The surface this nanobody covers on the CASTOR ACT domain-containing protein of Mycolicibacterium smegmatis consists mainly of two helices and their adjoining loops. It is rich in alanine and other small residues, with exposed aspartates at the end of one helix.

Target sequence: MACVQRHLVLLSGVFRIDHVSDETAVGGDDWVAQVRAPEGLTVIRKADSDERWVGLYGDDAHDLDVTGMLAALLGPLADADISVFVDSTFHSDLVLVPEAQKATAVSVLEAAGHTVREADQSGDRANARIDGI

Starting nanobody: QVQLQESGGGLVQAGGSLRLSCAASAADFEDFIFGWYRQAPGKERAAAAAAFKKGSTYAADSVKGRFTISRDNAKNTVYLQMNSLKPEDTAVYYCAAIDPRYGGKKYWGQGTQVTVSS

Co-folded model of the target and the binder:
């Protein structure tokens, strides 16, 4: 059993995950995260269309070498058959789940002992940075 | 529809043990996540332990090593084995079920009182 309790922020808005074979098609401000893969560029963007994801971000920073931080989130989600897309940051983790599974994901994470709060508007540093994109 | 009924609560002296049972009326018992929550006087209801459908379990730090959740799919029953009980464990204990397939709706039992005397 994972013993790490995470404190998560449910980010405002929705995201999309795109595959882009021509990297010049991605605008300078048109992304939240990018990963260059052998198949091309994976891009996370803010979205207002179909194929929508919601984001959970760890509100408690952790060092790069701390073990089990991400596993503590992904284990319960996997047990509940919730799709995930993960993009860890230097300080924490961005976990995307399908918008249709949002309520279930929150309930599952809370049952596993984590806390989930909704981002407040102007005072939430994590949401302000991601929302600004 | 899920109905949950707890039993096994009562008065026990510190250091003692109790086993709580939660009988569930559900056609798809094995697909649910089950949890035990507790509410001490003047406190909010808090998760104590959970059993996920594929066998992973969670226990809150305050009860880790002392409480063990288990489930018996053949009997549609969830158990909480509580050992080395402390007065701080005094609370109403609630069984809960979460159906992860349908919006994560949570079903609650009526609760059973556990009182640990010093």
């Amino acid at each position: 059993m994972a013993c790490v309790q995470r404190h998560l922020v449910l980010l405002s808005g929705v995201f999309r995950i795109d595959h882009v074979s021509d990297e010049t098609a991605v605008g300078g401000d048109d992304w939240v995260a990018q990963v260059r893969a052998p198949e091309g560029l994976t891009v996370i963007r803010k979205a207002d269309s179909d194929e929508r994801w919601v984001g959970l971000y760890g509100d408690d920073a952790h060092d790069l070498d701390v073990t089990g931080m991400l596993a503590a989130l992904l284990g319960p989600l996997a047990d509940a058959d919730i799709s995930v897309f993960v993009d860890s940051t230097f300080h924490s983790d961005l976990v995307l789940v399908p918008e249709a599974q949002k309520a279930t994901a929150v309930s599952v994470l809370e049952a596993a002992g984590h806390t989930v709060r909704e981002a407040d508007q102007s005072g939430d540093r994590a949401n302000a940075r991601i929302d600004g994109i | 529809q899920v109905q949950l009924q707890e039993s096994g609560g009562g008065l026990v002296q510190a250091g003692g043990s109790l086993r709580l049972s939660c009988a569930a009326s559900a056609a798809d018992f094995e697909d649910f996540i089950f949890g035990w929550y507790r509410q001490a006087p003047g406190k909010e209801r808090a998760a104590a332990a959970a059993a996920f459908k594929k066998g992973s379990t969670y226990a809150a730090d305050s009860v880790k090593g002392r409480f063990t959740i288990s489930r018996d799919n053949a009997k549609n029953t969830v158990y909480l084995q509580m050992n080395s009980l402390k007065p701080e464990d005094t609370a109403v204990y609630y069984c809960a079920a979460i159906d992860p397939r349908y919006g994560g709706k949570k079903y609650w039992g009526q609760g059973t009182q556990v009182t640990v005397s010093s």

All structures and binding outcomes here are predictions from modeled complexes, not measurements. Numbering is sequential along each chain and follows no antibody scheme.

At the start, the binder's Phe52, in CDR2, lies across target Pro76, Asp79, Val108, Ala111 and Ala112. Binder Lys53 and Lys54 form salt bridges with target Asp81, and binder Tyr58 rests against target Ala112 and Gly113. CDR3 reaches target Ala80, Thr104 and Ser107.

## Round 1: positions 100 and 103

With Pro100 to Leu and Gly103 to Asp, both in CDR3, the nanobody is predicted to bind more tightly. Leucine sits against target Ala80 as proline does, and position 103 still only grazes target Ala103 and Thr104. Binder Lys106 gains a salt bridge to target Glu110. Replacing a proline and a glycine may reshape the loop, but neither mutation can be credited alone. Both are carried forward.

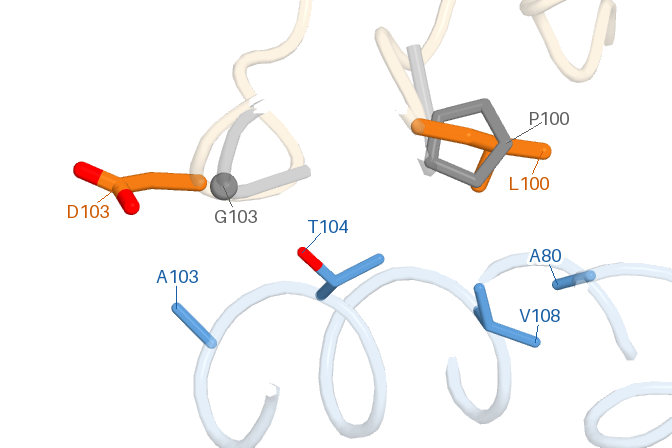
Pro100 to Leu and Gly103 to Asp, with old side chains gray, new ones orange, and target Ala80, Ala103, Thr104 and Val108 blue. Each close-up shows one of several predicted models, with close polar atoms joined by dashes; some don't hold up in repeat predictions, and the text doesn't count them.

## Round 2: positions 56 and 98

Ser56 to Gly in CDR2 and Ile98 to Met in CDR3 together reduce predicted binding. Glycine keeps the backbone hydrogen bond to target Asp79 but lacks the hydroxyl that also bonds to it. Methionine preserves the contact with target Ser107. Elsewhere, binder Gly104 loses its hydrogen bond to that serine, and the Lys106 salt bridge disappears. These polar losses may explain the decline, and the pair is dropped.

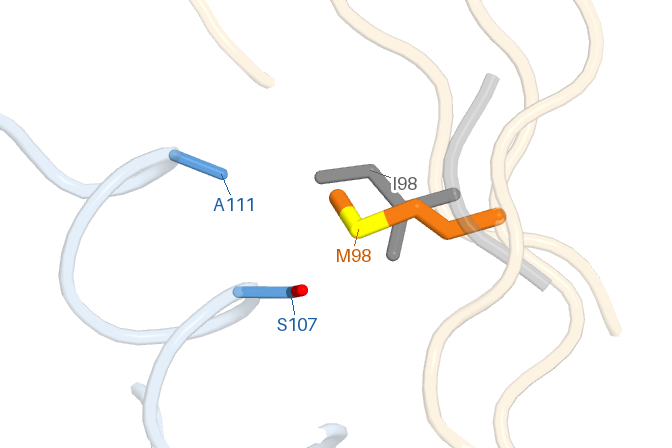
Ile98 to Met beside target Ser107 and Ala111.

## Round 3: positions 52 and 106

The variant with Phe52 to Tyr in CDR2 and Lys106 to Arg in CDR3 underperforms the best design so far in silico. Arginine maintains the salt bridge to target Glu110. Tyrosine hydrogen-bonds to the backbone of target Val108 and Ala112, but gives up packing against Ala111 and Ala112. Burying a hydroxyl on this nonpolar patch may cost more than the bonds repay. Neither mutation is kept.

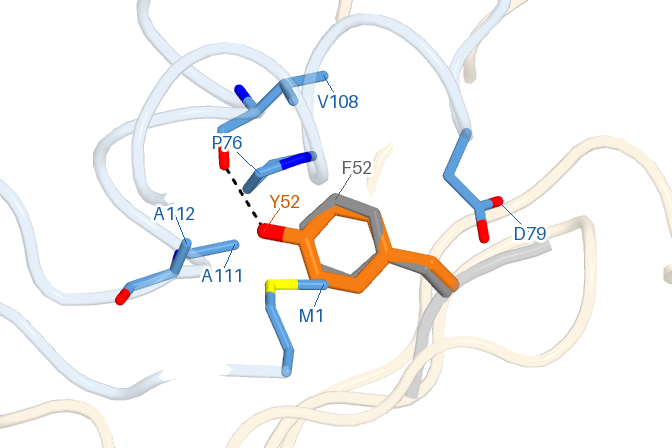
Phe52 to Tyr among target Pro76, Asp79, Val108, Ala111 and Ala112.

## Round 4: positions 52 and 55

After Phe52 to Val and Gly55 to Phe, both in CDR2, the design is predicted to bind far worse and is discarded. It cannot be placed reliably on the target, so its contacts are unknown. Valine is probably too short to span the helices as phenylalanine does, and a ring at position 55 could distort the loop beside target Asp79.

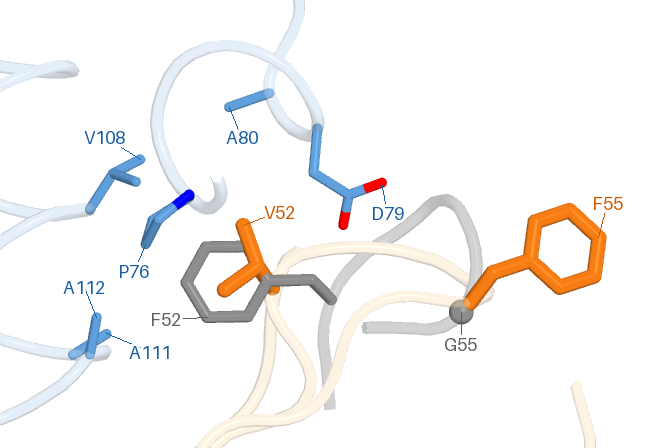
Phe52 to Val and Gly55 to Phe, with target Pro76, Asp79, Val108 and Ala111.

## Round 5: positions 33 and 52

Combining Ile33 to Phe in CDR1 with Phe52 to Asn is predicted to be strongly deleterious, and no dependable binding arrangement emerges. Both original side chains touch target Val108. A small polar amide is probably a poor cover for this hydrophobic spot, while the larger residue at 33 may crowd it. Ile33 and Phe52 stay.

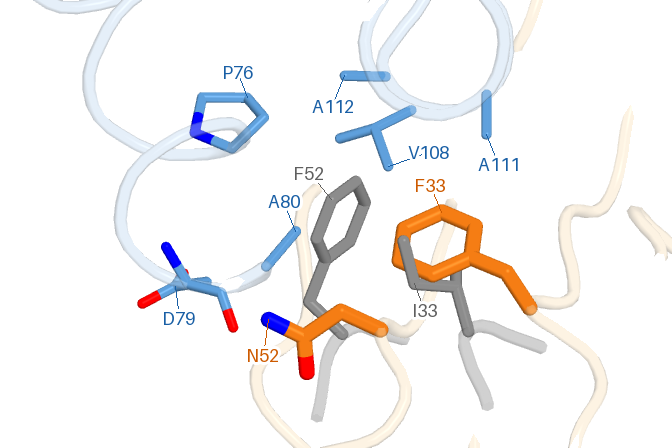
Ile33 to Phe and Phe52 to Asn, with target Pro76, Val108, Ala111 and Ala112.

## Round 6: positions 52 and 100

Phe52 to Asp, paired with Leu100 to Gln, sharply reduces predicted binding and is rejected. The modeled complex is too uncertain to supply contacts. Aspartate would bring a negative charge near target Asp79, and glutamine would put a polar group against target Ala80. Either could undermine the hydrophobic contact.

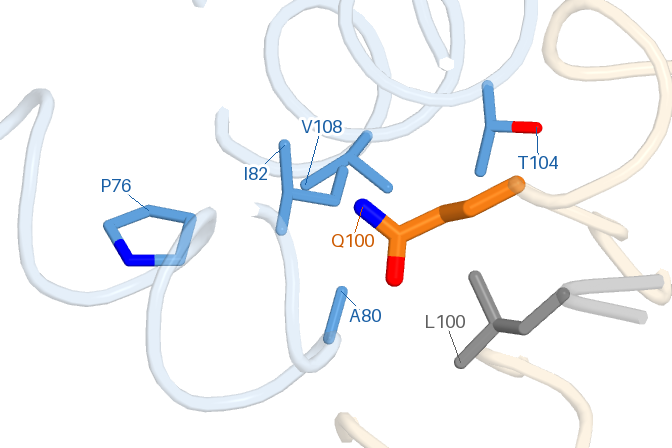
Leu100 to Gln, overlaid on the earlier design's pose, near target Pro76, Ala80, Ile82, Thr104 and Val108.

## Round 7: position 50

The single CDR2 mutation Ala50 to Asn is predicted to be beneficial. Asparagine keeps alanine's contact with target Ala111 and adds a hydrogen bond to its backbone, and binder Ile33 now reaches Ala111 too. This appears to outweigh the loss of the Lys106 salt bridge and of packing by binder Phe52 and Ile98 against target Val108 and Ser107, respectively. An alanine offers polar partners only through its backbone, which a short amide can use. Asn50 joins the best design so far.

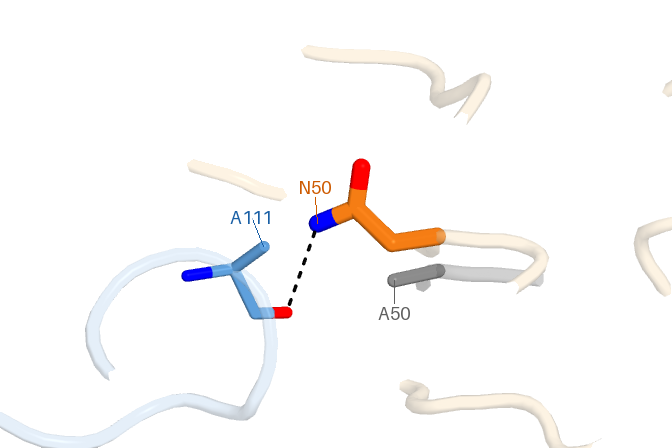
Ala50 to Asn next to target Ala111.

## Round 8: position 98

With Ile98 to Tyr in CDR3, the nanobody is predicted to bind more weakly. Isoleucine only brushes target Ser107 and Ala111, whereas tyrosine settles against Ala111, and binder Asp103 meets target Ala103. However, binder Gly104 loses its backbone hydrogen bonds to target Thr104 and Ser107, suggesting that the bulky ring displaces the loop. Ile98 is retained.

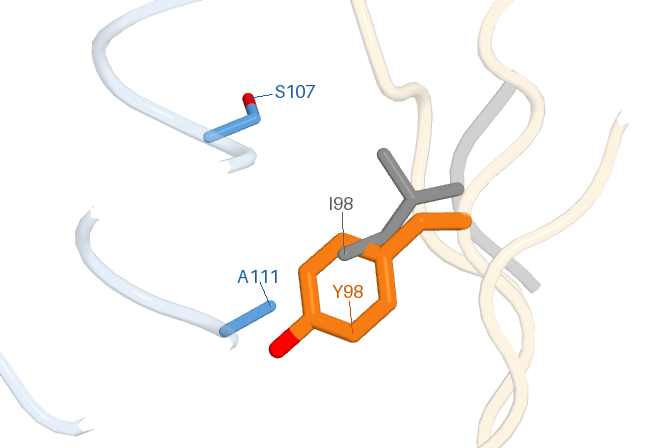
Ile98 to Tyr beside target Ser107 and Ala111.

## Round 9: positions 53 and 56

Lys53 to Pro and Ser56 to Tyr, both in CDR2, give a variant that outperforms the best design so far in silico. The tyrosine lies over target Gly75, Pro76 and Asp79, with a backbone hydrogen bond to Asp79 in place of serine's side-chain bond. Proline gives up lysine's salt bridge to target Asp81 and its backbone bond to Asp79, but binder Gly55 gains a backbone bond to Asp79. Binder Asp103 also closes on target Ala103. Aromatic packing and a stiffer loop may both contribute, and the mutations go forward together.

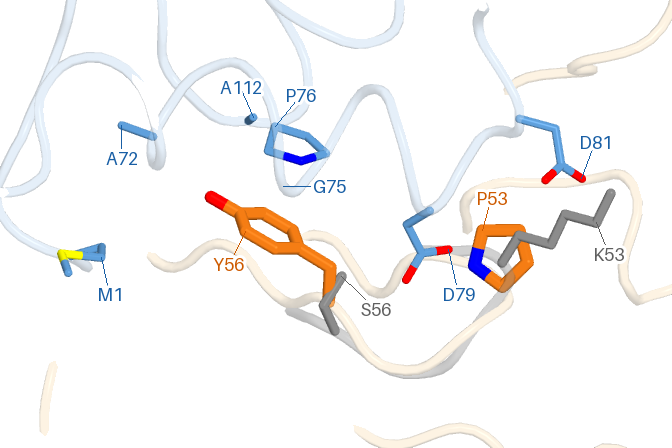
Lys53 to Pro and Ser56 to Tyr along target Gly75, Pro76, Asp79 and Asp81.

## Round 10: positions 58 and 104

Tyr58 to Asp in CDR2 and Gly104 to Met in CDR3 greatly reduce predicted binding, leaving the nanobody with no trustworthy placement. Aspartate removes the ring covering target Ala112 and Gly113, while methionine adds bulk where glycine skims target Thr104 and Ser107. Either could be responsible, and both are dropped.

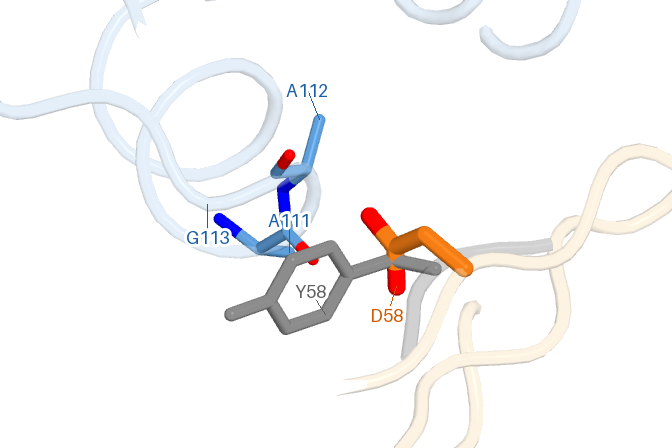
Tyr58 to Asp, superimposed on the earlier design's pose, by target Ala111, Ala112 and Gly113.

## Round 11: position 34

Phe34 to Met in CDR1 leaves predicted binding essentially unchanged. Neither side chain makes lasting contact with the target, and a new contact between binder Lys64 and target Cys3 brings no evident benefit. The mutation is not adopted.

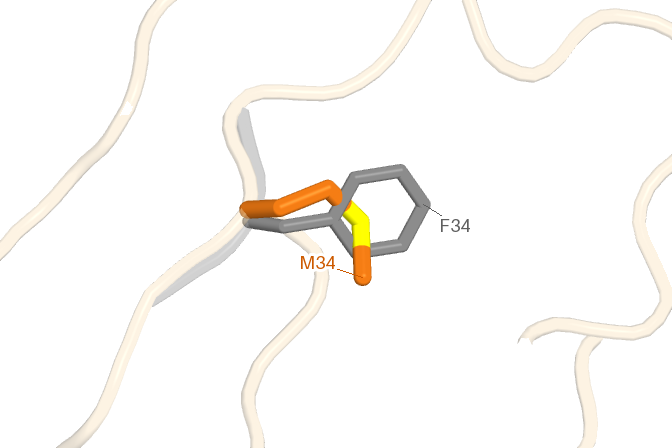
Phe34 to Met, with no target residue close enough to draw.

## Round 12: positions 56 and 100

A variant carrying Tyr56 to Lys and the reversion Leu100 to Pro is predicted to bind much more weakly. Lysine loses the ring's contacts with target Gly75 and Pro76 and, despite its opposite charge, scarcely reaches Asp79. Binder Lys54 and Gly55 also lose their backbone bonds to that aspartate. Proline still meets target Ala80 but not Thr104, which leucine by now touches. Gains elsewhere, including the restored Lys106 salt bridge, apparently cannot compensate, so Tyr56 and Leu100 stay.

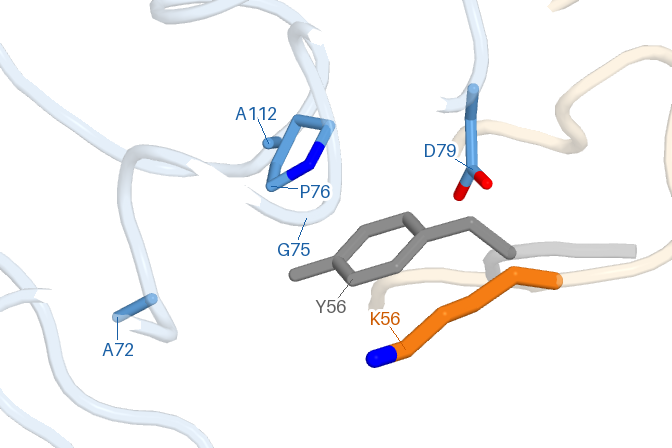
Tyr56 to Lys near target Ala72, Gly75, Pro76 and Asp79.

## Round 13: position 32

Phe32 to Tyr in CDR1 is predicted to be neutral. The ring has no persistent target contact with or without the hydroxyl. In CDR3, Tyr102 gains a backbone hydrogen bond to target Thr104 while Asp103 leaves target Ala103, changes that may cancel. Phe32 remains.

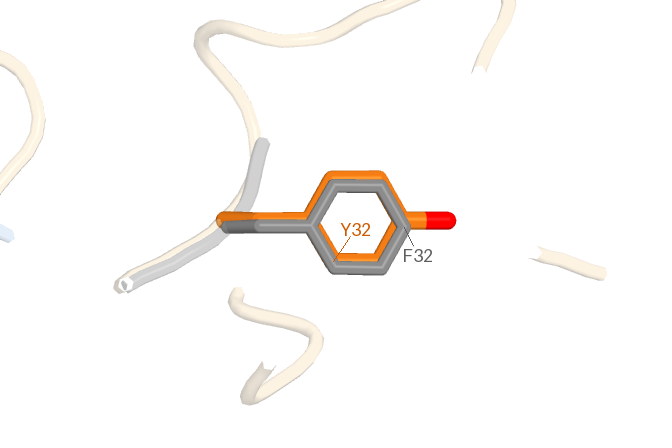
Phe32 to Tyr, with no target residue within drawing range.

## Round 14: positions 34 and 102

When Phe34 to Met is combined with Tyr102 to Gly in CDR3, predicted binding is about the same. Neither position engages the target steadily before or after, which probably explains why both rings can go. The best design so far stands.

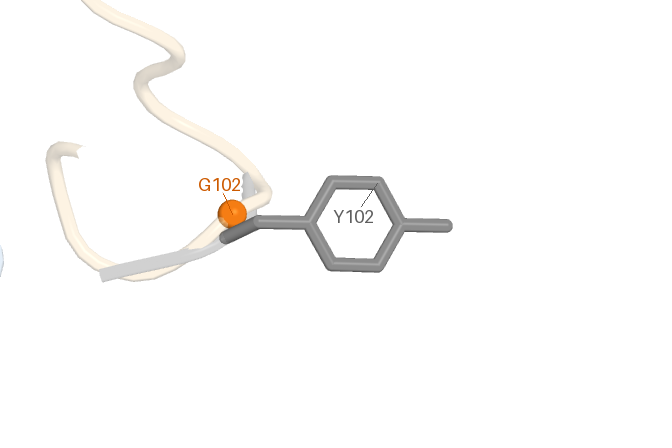
Tyr102 to Gly, with no target residue near enough to show.

## Round 15: positions 56 and 58

With Tyr56 to Asp and Tyr58 to Ala in CDR2, the design is predicted to bind worse. Aspartate keeps the backbone hydrogen bond to target Asp79, but sets a like charge beside it and uncovers target Gly75 and Pro76. Alanine still touches target Ala112 but falls short of Gly113. Repulsion and reduced coverage are both plausible causes, and the pair is set aside.

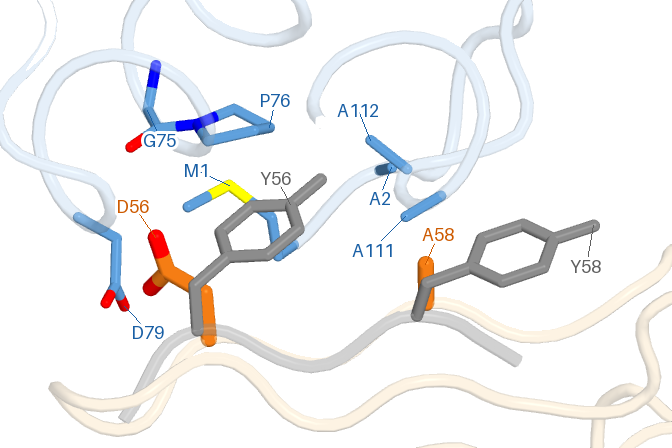
Tyr56 to Asp and Tyr58 to Ala, with target Gly75, Pro76, Asp79 and Ala112.

## Round 16: position 102

On its own, Tyr102 to Gly makes no appreciable difference to predicted binding. Neither residue holds a stable contact with the target, so this CDR3 side chain seems dispensable, in agreement with round 14. The mutation is not kept.

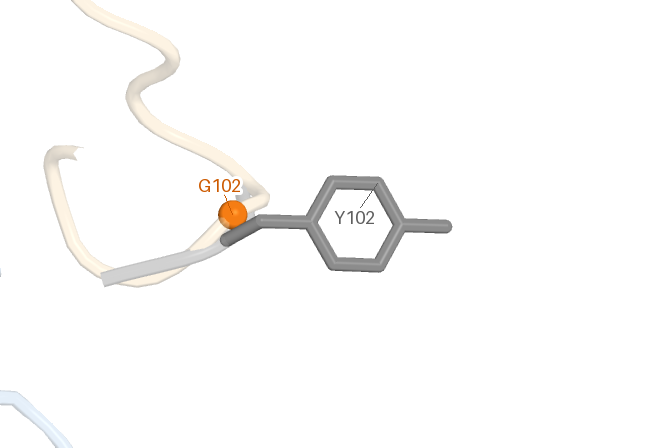
Tyr102 to Gly as a single mutation, with no target residue close enough to appear.

## What the predictions favor

The best design overall comes from round 9 and carries Ala50 to Asn, Lys53 to Pro, Ser56 to Tyr, Pro100 to Leu and Gly103 to Asp. It is predicted to bind far better than the starting nanobody, with a confidently modeled interface.

Final sequence: QVQLQESGGGLVQAGGSLRLSCAASAADFEDFIFGWYRQAPGKERAAAANAFPKGYTYAADSVKGRFTISRDNAKNTVYLQMNSLKPEDTAVYYCAAIDLRYDGKKYWGQGTQVTVSS

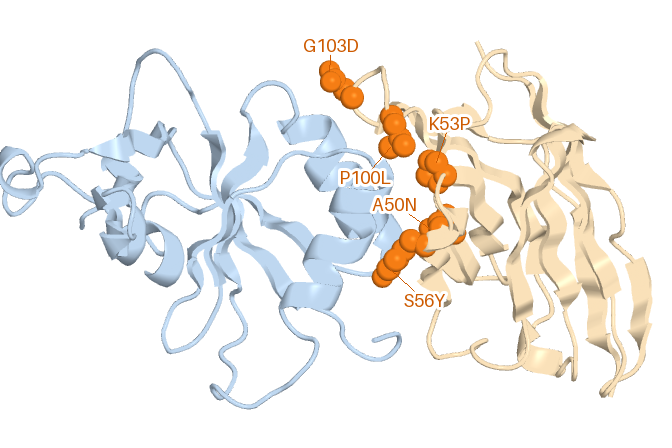
The final complex, with the target pale blue, the binder pale orange and side chains that differ from the start as orange spheres.

The predictions favor an aromatic CDR2 spread over the target's small helical residues: Phe52 across both helices, Tyr56 on target Gly75 and Pro76, and Tyr58 on target Ala112 and Gly113. Aliphatic Ile33 and Leu100 extend this cover to target Val108 and Ala80, respectively. Polar anchoring comes from binder Asn50 bonding to the backbone of target Ala111, from backbone hydrogen bonds between binder residues 54 to 56 and target Asp79, and from binder Lys54 pairing with target Asp81. Of the retained mutations, only Asn50 has its predicted benefit shown in isolation.

The predictions disfavor replacing Phe52, even with tyrosine, exchanging the rings at 56 and 58 for charged or small residues, and adding bulk at 98 or 104, although most of this evidence comes from paired mutations. The substitutions tried at binder positions 32, 34 and 102, which lack steady target contacts, offer no predicted gain.